A protein surface that mixes charged side chains with small nonpolar patches poses a chemical problem: a binder must repay the cost of stripping water from each polar group it covers. Here that surface belonged to a DNA-binding helix-turn-helix protein from Turicibacter, possibly a single domain, and the binder was an antibody Fv. All structures and effects on binding came from calculation rather than experiment.

Target sequence: MNGIGSKIRVERNKHGWTQVELANKMNLSKQTINNWEHGRRIPDIQTLKELSNLFNVSLEYLVGESSPAVPENHLVNTVNKIKDTFGDDAVVLFKDISDFDEEDFEKLKTLVELVKNQKK

Starting Fv: VH: EVQLVESGGGLVQPGGSLRLSCAASGFTISSGRMHWVRQAPGKGLEWVARIDPRKGETRYADSVKGRFTISADTSKNTAYLQMNSLRAEDTAVYYCAREKLLEGVLVGHLEYWGQGTLVTVSS VL: DIQMTQSPSSLSASVGDRVTITCRASQDLDDDDDNDVAWYQQKPGKAPKLLIYWTINLQSGVPSRFSGSGSGTDFTLTISSLQPEDFATYYCQQSNKNPSTFGQGTKVEIK

Modelled complex:
């Protein structure tokens, strides 16, 4: 992958967002996103940090040749998003899970897969 | 590594039919989109058709719509182009091609191409 | 349909020259977030080879003397220092907006 612009486009498409939708999430114009993706402009470092958090990828991935690996802050961002979405219920759930032994955790993984695969 | 091999070209009379095959190796054709592109002798490239096997979606150029059918057999890892009601202007080298993927995202541009197979429509 | 018009249709240049090929789309491609331009090189008797994808991105294994640029309706392929192996015909393509379309080609001859 040759540049920051193509990584922004890849991550935007993985989230199913239009350039307008990404621009709105960033409080920027569609033209700004388009300029990034076509390599006419490069986002500044603060903007790249915002993008990395929004896409849930590492800053190193956005600026370098690394894979979109799960970075150490990716877990923290995921946890924070869950907390922001579900509030105190998420905190209680995380505390309960922290007490699980291996058998309990395997049961939890099975239930999560069942929910993901069920139609509602 | 990645290979695409076209076959089934040949001489056919106007109004006839021909089926082209594109055998793929080094990847699974259901992982992305497959295309056919043709080139008449001494002429430029003309996009013909594509298939997305995951969604069952097909698209065709206006010049072939209603006469050509693109399909895929994932069990044989092979794409096909069924050409009916052939005309002299269908004479071309036919290439199959695989669309580029970037981390699972379809790029829309053709990364791997076969060698081509010649179709000649002549009385 | 979106028509892609290349210019020039042919050119002749010396080794080391900077070569510029343009491609004009009949519609503004920025209107569709995912519609972009690719560039292909084709040598006689061979299949096309992808050089540039998503307007500016260099395909793996392609020399860095090749570059792409453009937006809207106007797109450019540049060869910064022409080499003998660059004798070929070059095609632009607008991506997968139905139907996908190629430019008519630009033949580059080395003096």
């Amino acid at each position: 992958m040759n540049g920051i612009g193509s990584k922004i486009r890849v991550e935007r498409n993985k989230h199913g967002w239009t350039q307008v939708e990404l621009a709105n999430k960033m409080n920027l114009s569609k033209q700004t996103i388009n300029n990034w993706e076509h390599g006419r402009r490069i986002p500044d470092i603060q903007t790249l940090k915002e993008l990395s958090n929004l896409f849930n990828v590492s800053l190193e991935y956005l600026v370098g040749e690394s894979s979109p690996a799960v970075p150490e802050n990716h877990l923290v961002n995921t946890v924070n998003k869950i907390k922001d979405t579900f509030g105190d219920d998420a905190v209680v759930l995380f505390k309960d899970i922290s007490d699980f032994d291996e058998e309990d955790f395997e049961k939890l993984k099975t239930l999560v897969e069942l929910v993901k695969n069920q139609k509602k | 590594e990645v290979q695409l091999v076209e076959s089934g070209g040949g001489l056919v009379q106007p109004g006839g039919s021909l089926r082209l095959s594109c055998a793929a190796s080094g990847f699974t054709i259901s992982s992305g989109r497959m295309h056919w592109v043709r080139q008449a002798p001494g002429k430029g490239l003309e996009w013909v058709a594509r298939i997305d096997p995951r969604k069952g979606e097909t698209r065709y150029a206006d010049s072939v719509k209603g006469r050509f059918t693109i399909s895929a057999d994932t069990s044989k890892n092979t794409a096909y182009l069924q050409m009916n009601s052939l005309r002299a202007e269908d004479t071309a080298v036919y290439y199959c091609a695989r669309e580029k993927l970037l981390e699972g995202v379809l790029v829309g541009h053709l990364e791997y191409w076969g060698q081509g197979t010649l179709v000649t429509v002549s009385s | 349909d979106i028509q892609m018009t290349q210019s020039p249709s042919s050119l002749s240049a010396s080794v080391g020259d900077r070569v510029t090929i343009t491609c004009r789309a009949s519609q503004d491609l920025d209107d569709d977030d995912d519609n972009d331009v690719a560039w292909y090189q084709q040598k006689p008797g061979k299949a096309p080879k992808l050089l540039i994808y998503w307007t500016i991105n260099l395909q793996s294994g392609v020399p860095s003397r090749f570059s792409g640029s453009g937006s809207g309706t106007d797109f450019t392929l540049t060869i910064s220092s022409l080499q003998p192996e660059d004798f070929a015909t070059y095609y632009c393509q607008q991506s997968n907006k139905n139907p996908s379309t190629f430019g008519q080609g630009t033949k580059v001859e080395i003096k």

Numbering runs sequentially along each chain; binder residues are marked VH or VL, and unmarked residues are the target's. Initially, VH CDR-H3 lay against Val10, Asn13 and Lys14, the acidic VL CDR-L1 faced Arg9, Arg12 and Lys30, and VL CDR-L2 reached Ser6, Arg9, Val10 and His38. Each step was compared with the parent sequence, the best design up to that point.

The first step combined VH p.Glu103Gln with VL p.Asp33Glu, p.Ile56Val and p.Asn57Trp. Predicted affinity rose, and this became the parent sequence. VH Gln103 gave up a salt bridge to Lys14 but removed a negative charge near Glu11, and rested on Val10. VL Glu33 kept the bridge to Arg12 while losing that to Lys30, and VL Val56 stayed against His38. Where VL Asn57 had only grazed the target, tryptophan covered Gly3, Gly5, Ser6 and Gly39 and hydrogen-bonded to the Glu37 backbone. Such small residues leave room for a broad ring, although no replacement could be credited individually.

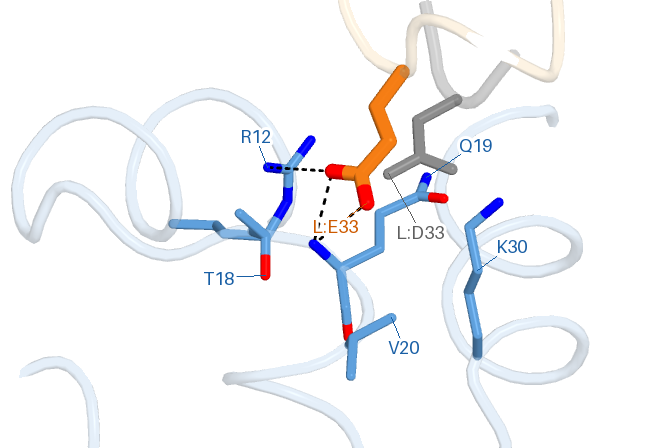
VL p.Asp33Glu near Arg12, Thr18, Gln19 and Lys30, with the old side chain gray, the new one orange and target residues blue. Throughout, dashed lines are the polar contacts of just the one model drawn; the text follows the consensus of the predictions, so the two can differ.

With VH p.Val105Pro and VL p.Asp36Thr, predicted affinity fell sharply, and no reliable complex emerged. VH Val105 had lain against Val10, Asn13 and Lys14, while VL Asp36 had paired with Arg9 and hydrogen-bonded to His38. Proline may have distorted CDR-H3, and neutral threonine could not supply a salt bridge.

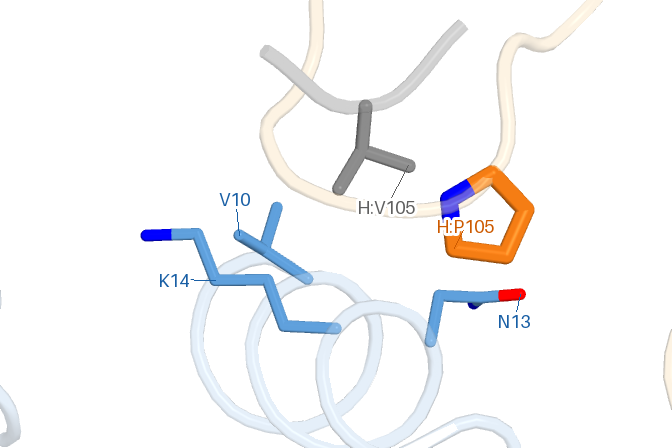
VH p.Val105Pro laid onto the parent pose, beside Val10, Asn13 and Lys14.

Next came VH p.Thr58Ile with VL p.Leu58Ile and p.Pro99Ser. Predicted affinity rose, and all were retained. Only VL Ile58 reached the target, brushing Met1. The Fv settled differently, however, gaining backbone hydrogen bonds from VL Asp30 to Lys30 and from VL Asp34 to Arg9, so the benefit was probably indirect.

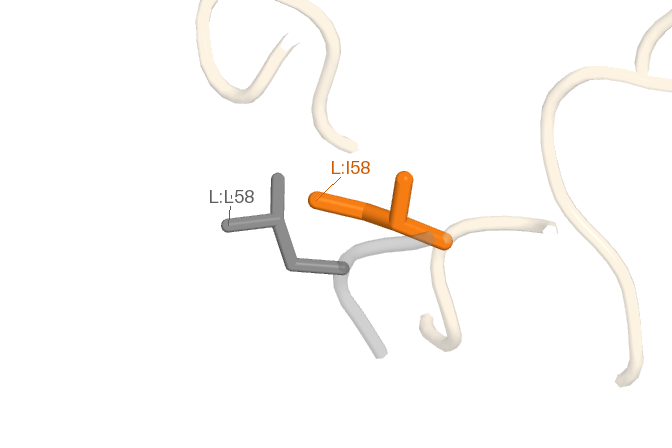
VL p.Leu58Ile, with no target residue near enough to draw.

VH p.Thr28His and p.Ser31Lys, together with VL p.Val56Ser, lowered predicted affinity. Neither VH position held a lasting contact. VL Ser56 exchanged valine's packing against His38 for a hydrogen bond to its backbone. The repositioned Fv reached Asn34 and Arg40 but lost the backbone bond from VL Asp34 to Arg9, apparently a poor trade.

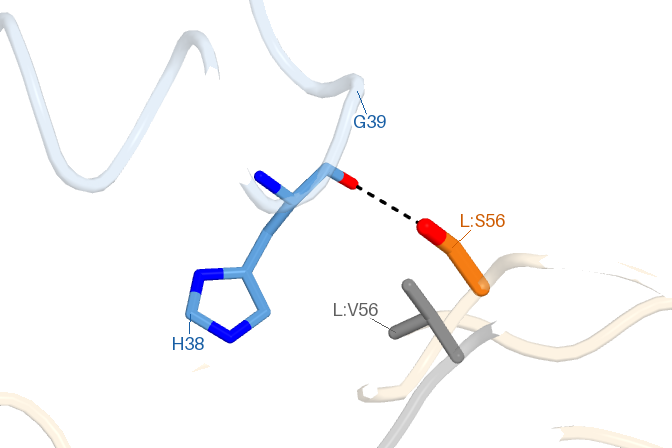
VL p.Val56Ser beside His38 and Gly39.

When VH p.Leu102Val was paired with VL p.Asp34Trp, predicted affinity fell. VH Val102 still met Val10. VL Asp34, despite lying near Glu37, had bridged both Arg9 and Arg12, whereas tryptophan found no stable partner. The Fv moved and VL Trp54 left Ser6. Losing the carboxylate seemed the likelier cause.

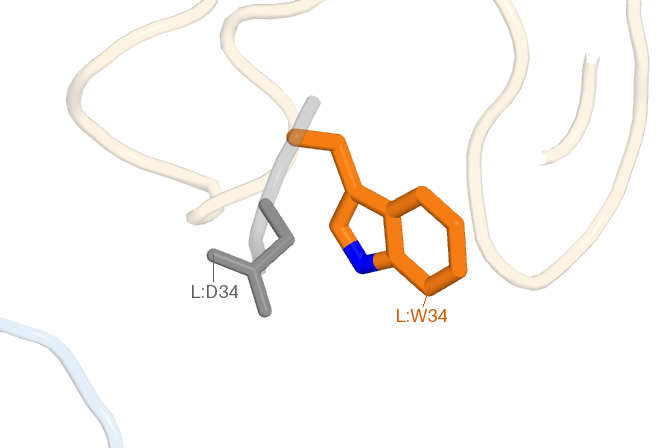
VL p.Asp34Trp, with the old binder laid onto the new pose and no target residue within drawing range.

The combination of VH p.Leu102Ala with VL p.Asp31Gly and p.Trp54Ile brought a steep fall in predicted affinity and left the binding mode uncertain. VL Asp31 had merely skimmed Lys30, but VH Leu102 had covered Val10, and VL Trp54 had spanned Ser6, Arg9 and Val10. Shrinking both plausibly removed much of the nonpolar contact with this helix.

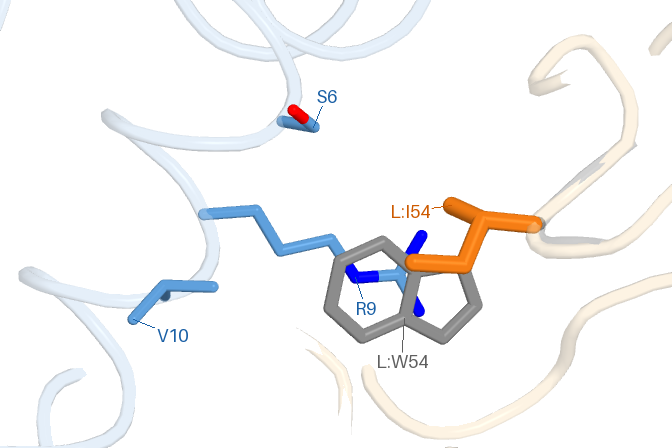
VL p.Trp54Ile laid onto the parent pose, facing Ser6, Arg9 and Val10.

After VL p.Asp31Asn and p.Ser95Gly, predicted affinity rose, giving a new parent sequence. VL Asn31 lost the faint contact with Lys30, and VL position 95 had no persistent contact before or after. The contacts did not explain the gain.

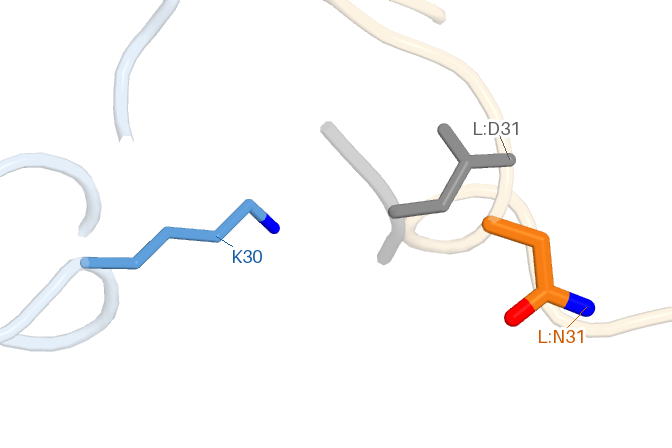
VL p.Asp31Asn near Lys30.

VH p.Leu102Tyr with VL p.Glu33Ile caused predicted affinity to fall greatly. Tyrosine remained on Val10, and isoleucine on Thr18, but the salt bridge from VL Glu33 to Arg12 and its hydrogen bond to the Gln19 backbone disappeared. In the altered pose, VL Trp54 also left Ser6. A hydrocarbon side chain presumably suited this polar spot badly.

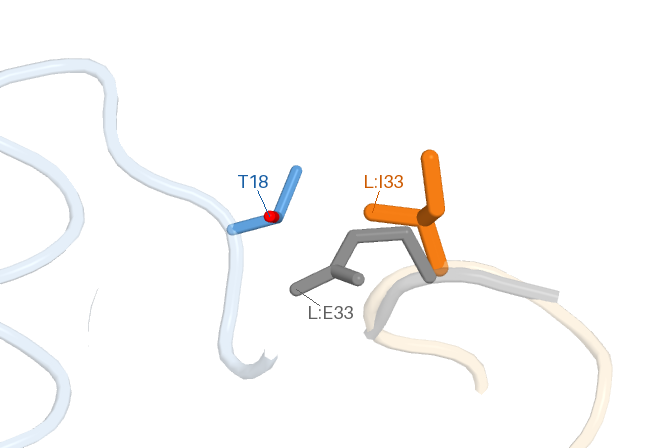
VL p.Glu33Ile beside Thr18, with the old binder laid onto the new pose.

The following step joined VH p.Arg54Ser to VL p.Asp36Gln, p.Trp54Arg and p.Val56Ile. Predicted affinity fell far, and the Fv could not be placed reliably. VH Arg54 had hardly reached Thr110, and isoleucine at VL 56 had been accommodated in the starting design. More probably, the harm came from removing the acidic partner of Arg9 while putting a positive charge where VL Trp54 had lain against it.

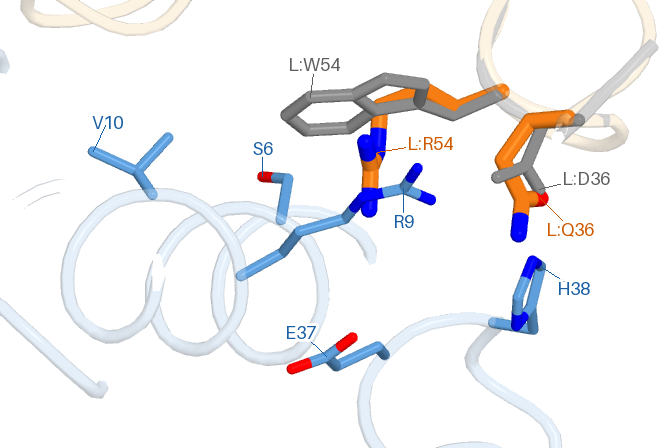
VL p.Trp54Arg and p.Asp36Gln laid onto the parent pose, near Ser6, Arg9, Val10 and His38.

Under VH p.Leu102Ile and VL p.Asp34Phe, predicted affinity fell markedly. Isoleucine preserved contact with Val10, but phenylalanine only brushed Arg9, forfeiting the bridges to both arginines. As the complex rearranged, VL Glu33 also lost Arg12, Thr18 and Gln19, suggesting that VL Asp34 helped to hold its neighbor in place.

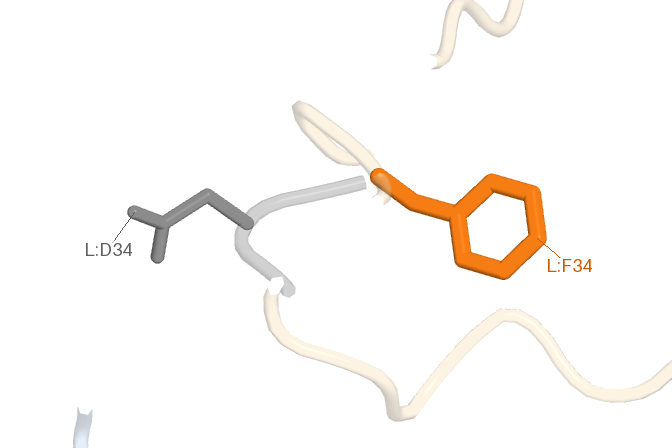
VL p.Asp34Phe, with the old binder laid onto the new pose and no target residue close enough to show.

VL p.Trp57Asn and p.Ile58Leu restored two starting residues, and predicted affinity fell. VL position 58 made no sustained contact either way. VL Asn57 hydrogen-bonded to Asn2 but surrendered the ring's contacts with Gly5, Ser6, His38 and Gly39 and its bond to the Glu37 backbone. New CDR-L1 contacts with Asn34 and Gln19 evidently did not compensate.

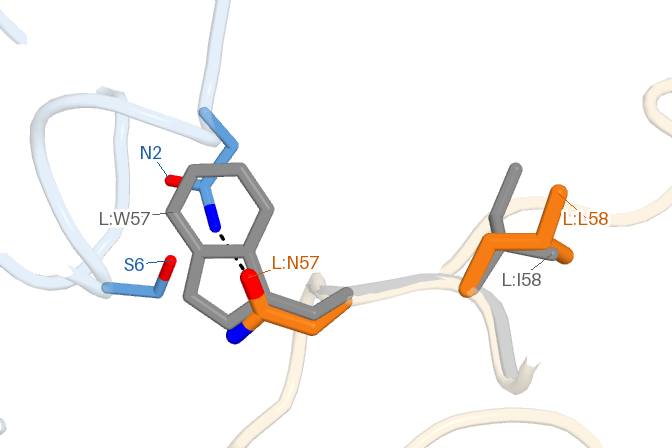
VL p.Trp57Asn and p.Ile58Leu near Asn2 and Ser6, with the old binder laid onto the new pose.

Combining VL p.Val56Ser with p.Trp57Asn produced a large fall in predicted affinity. VL Ser56 let go of His38, and VL Asn57 offered only a hydrogen bond to Ser6. Although the displaced Fv gained a salt bridge from VL Asp30 to Arg40, CDR-L2 appeared to need more substantial side chains here.

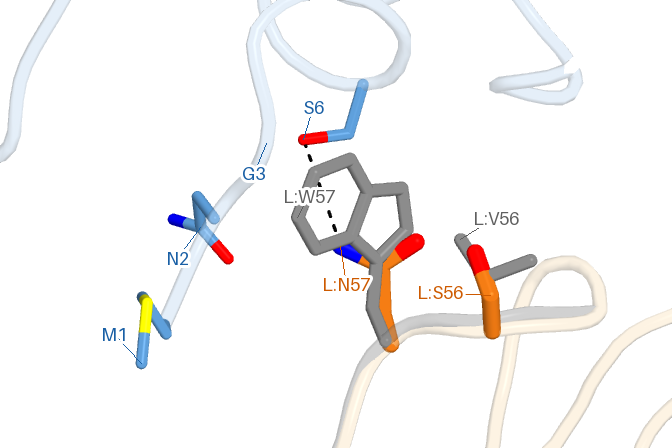
VL p.Trp57Asn and p.Val56Ser near Met1, Asn2, Gly3 and Ser6, with the old binder laid onto the new pose.

With VH p.Leu101Thr and VL p.Trp57Tyr, predicted affinity rose, and both entered the parent sequence. VH position 101 stayed clear of the target. In an adjusted pose, VL Tyr57 covered less than tryptophan had, but lay against Ser6 and hydrogen-bonded to the backbones of both Ser6 and Glu37. A ring bearing a hydroxyl may have matched this exposed main chain better, although its effect was not isolated.

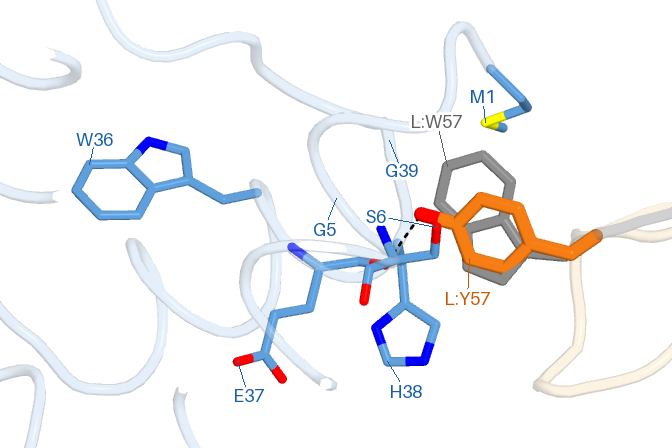
VL p.Trp57Tyr among Gly5, Ser6, Glu37, His38 and Gly39, with the old binder laid onto the new pose.

VH p.Gln103Trp and p.Val105Ser were then combined with VL p.Asp34Phe and p.Thr55Tyr. Predicted affinity fell steeply, with no dependable arrangement of the complex. In the parent sequence, VH Gln103 had hydrogen-bonded to Lys14 and Tyr61, VH Val105 had covered Val10 and Asn13, and VL Asp34 had bridged the arginines; VL Thr55 had just grazed His38. Disturbing CDR-H3 and CDR-L1 together was probably too costly.

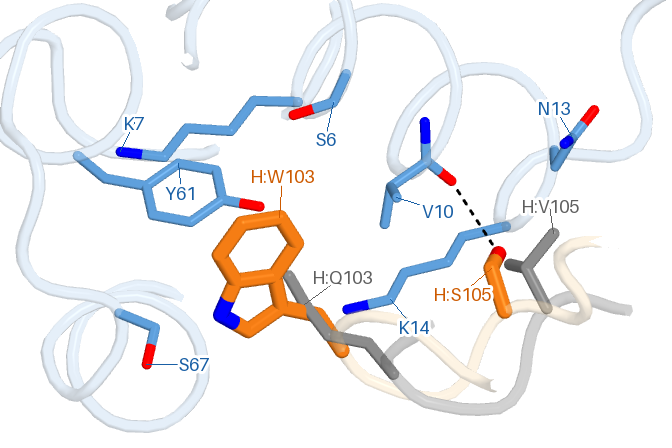
VH p.Gln103Trp and p.Val105Ser near Val10, Asn13, Lys14 and Tyr61.

The best design was therefore the one obtained with VH p.Leu101Thr and VL p.Trp57Tyr. Its modelled interface was well defined, and its predicted affinity stood far above that of the start.

Final Fv: VH: EVQLVESGGGLVQPGGSLRLSCAASGFTISSGRMHWVRQAPGKGLEWVARIDPRKGEIRYADSVKGRFTISADTSKNTAYLQMNSLRAEDTAVYYCAREKTLQGVLVGHLEYWGQGTLVTVSS VL: DIQMTQSPSSLSASVGDRVTITCRASQDLDNDEDNDVAWYQQKPGKAPKLLIYWTVYIQSGVPSRFSGSGSGTDFTLTISSLQPEDFATYYCQQGNKNSSTFGQGTKVEIK

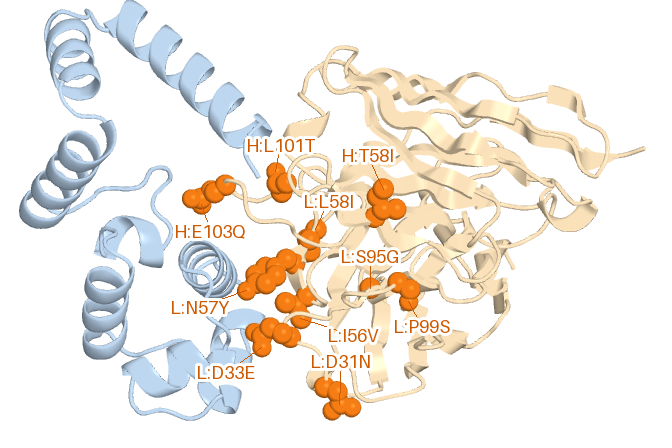
The final complex, with the target pale blue, the binder pale orange and side chains differing from the start as orange spheres.

Since replacements always came in groups, the preferences at individual positions remained inferences. The predictions favored carboxylates at VL 33, 34 and 36 to meet Arg9 and Arg12, and nonpolar cover around Val10 from VH Leu102, VH Val105 and VL Trp54. They also favored a neutral amide at VH 103 for Lys14 and Tyr61, a branched hydrocarbon at VL 56 against His38, and a hydrogen-bonding aromatic, preferably tyrosine, at VL 57 between Ser6 and Glu37. They argued against neutralizing those carboxylates, placing positive charge beside Arg9, shrinking the side chains around Val10, or leaving small polar residues at VL 56 and 57.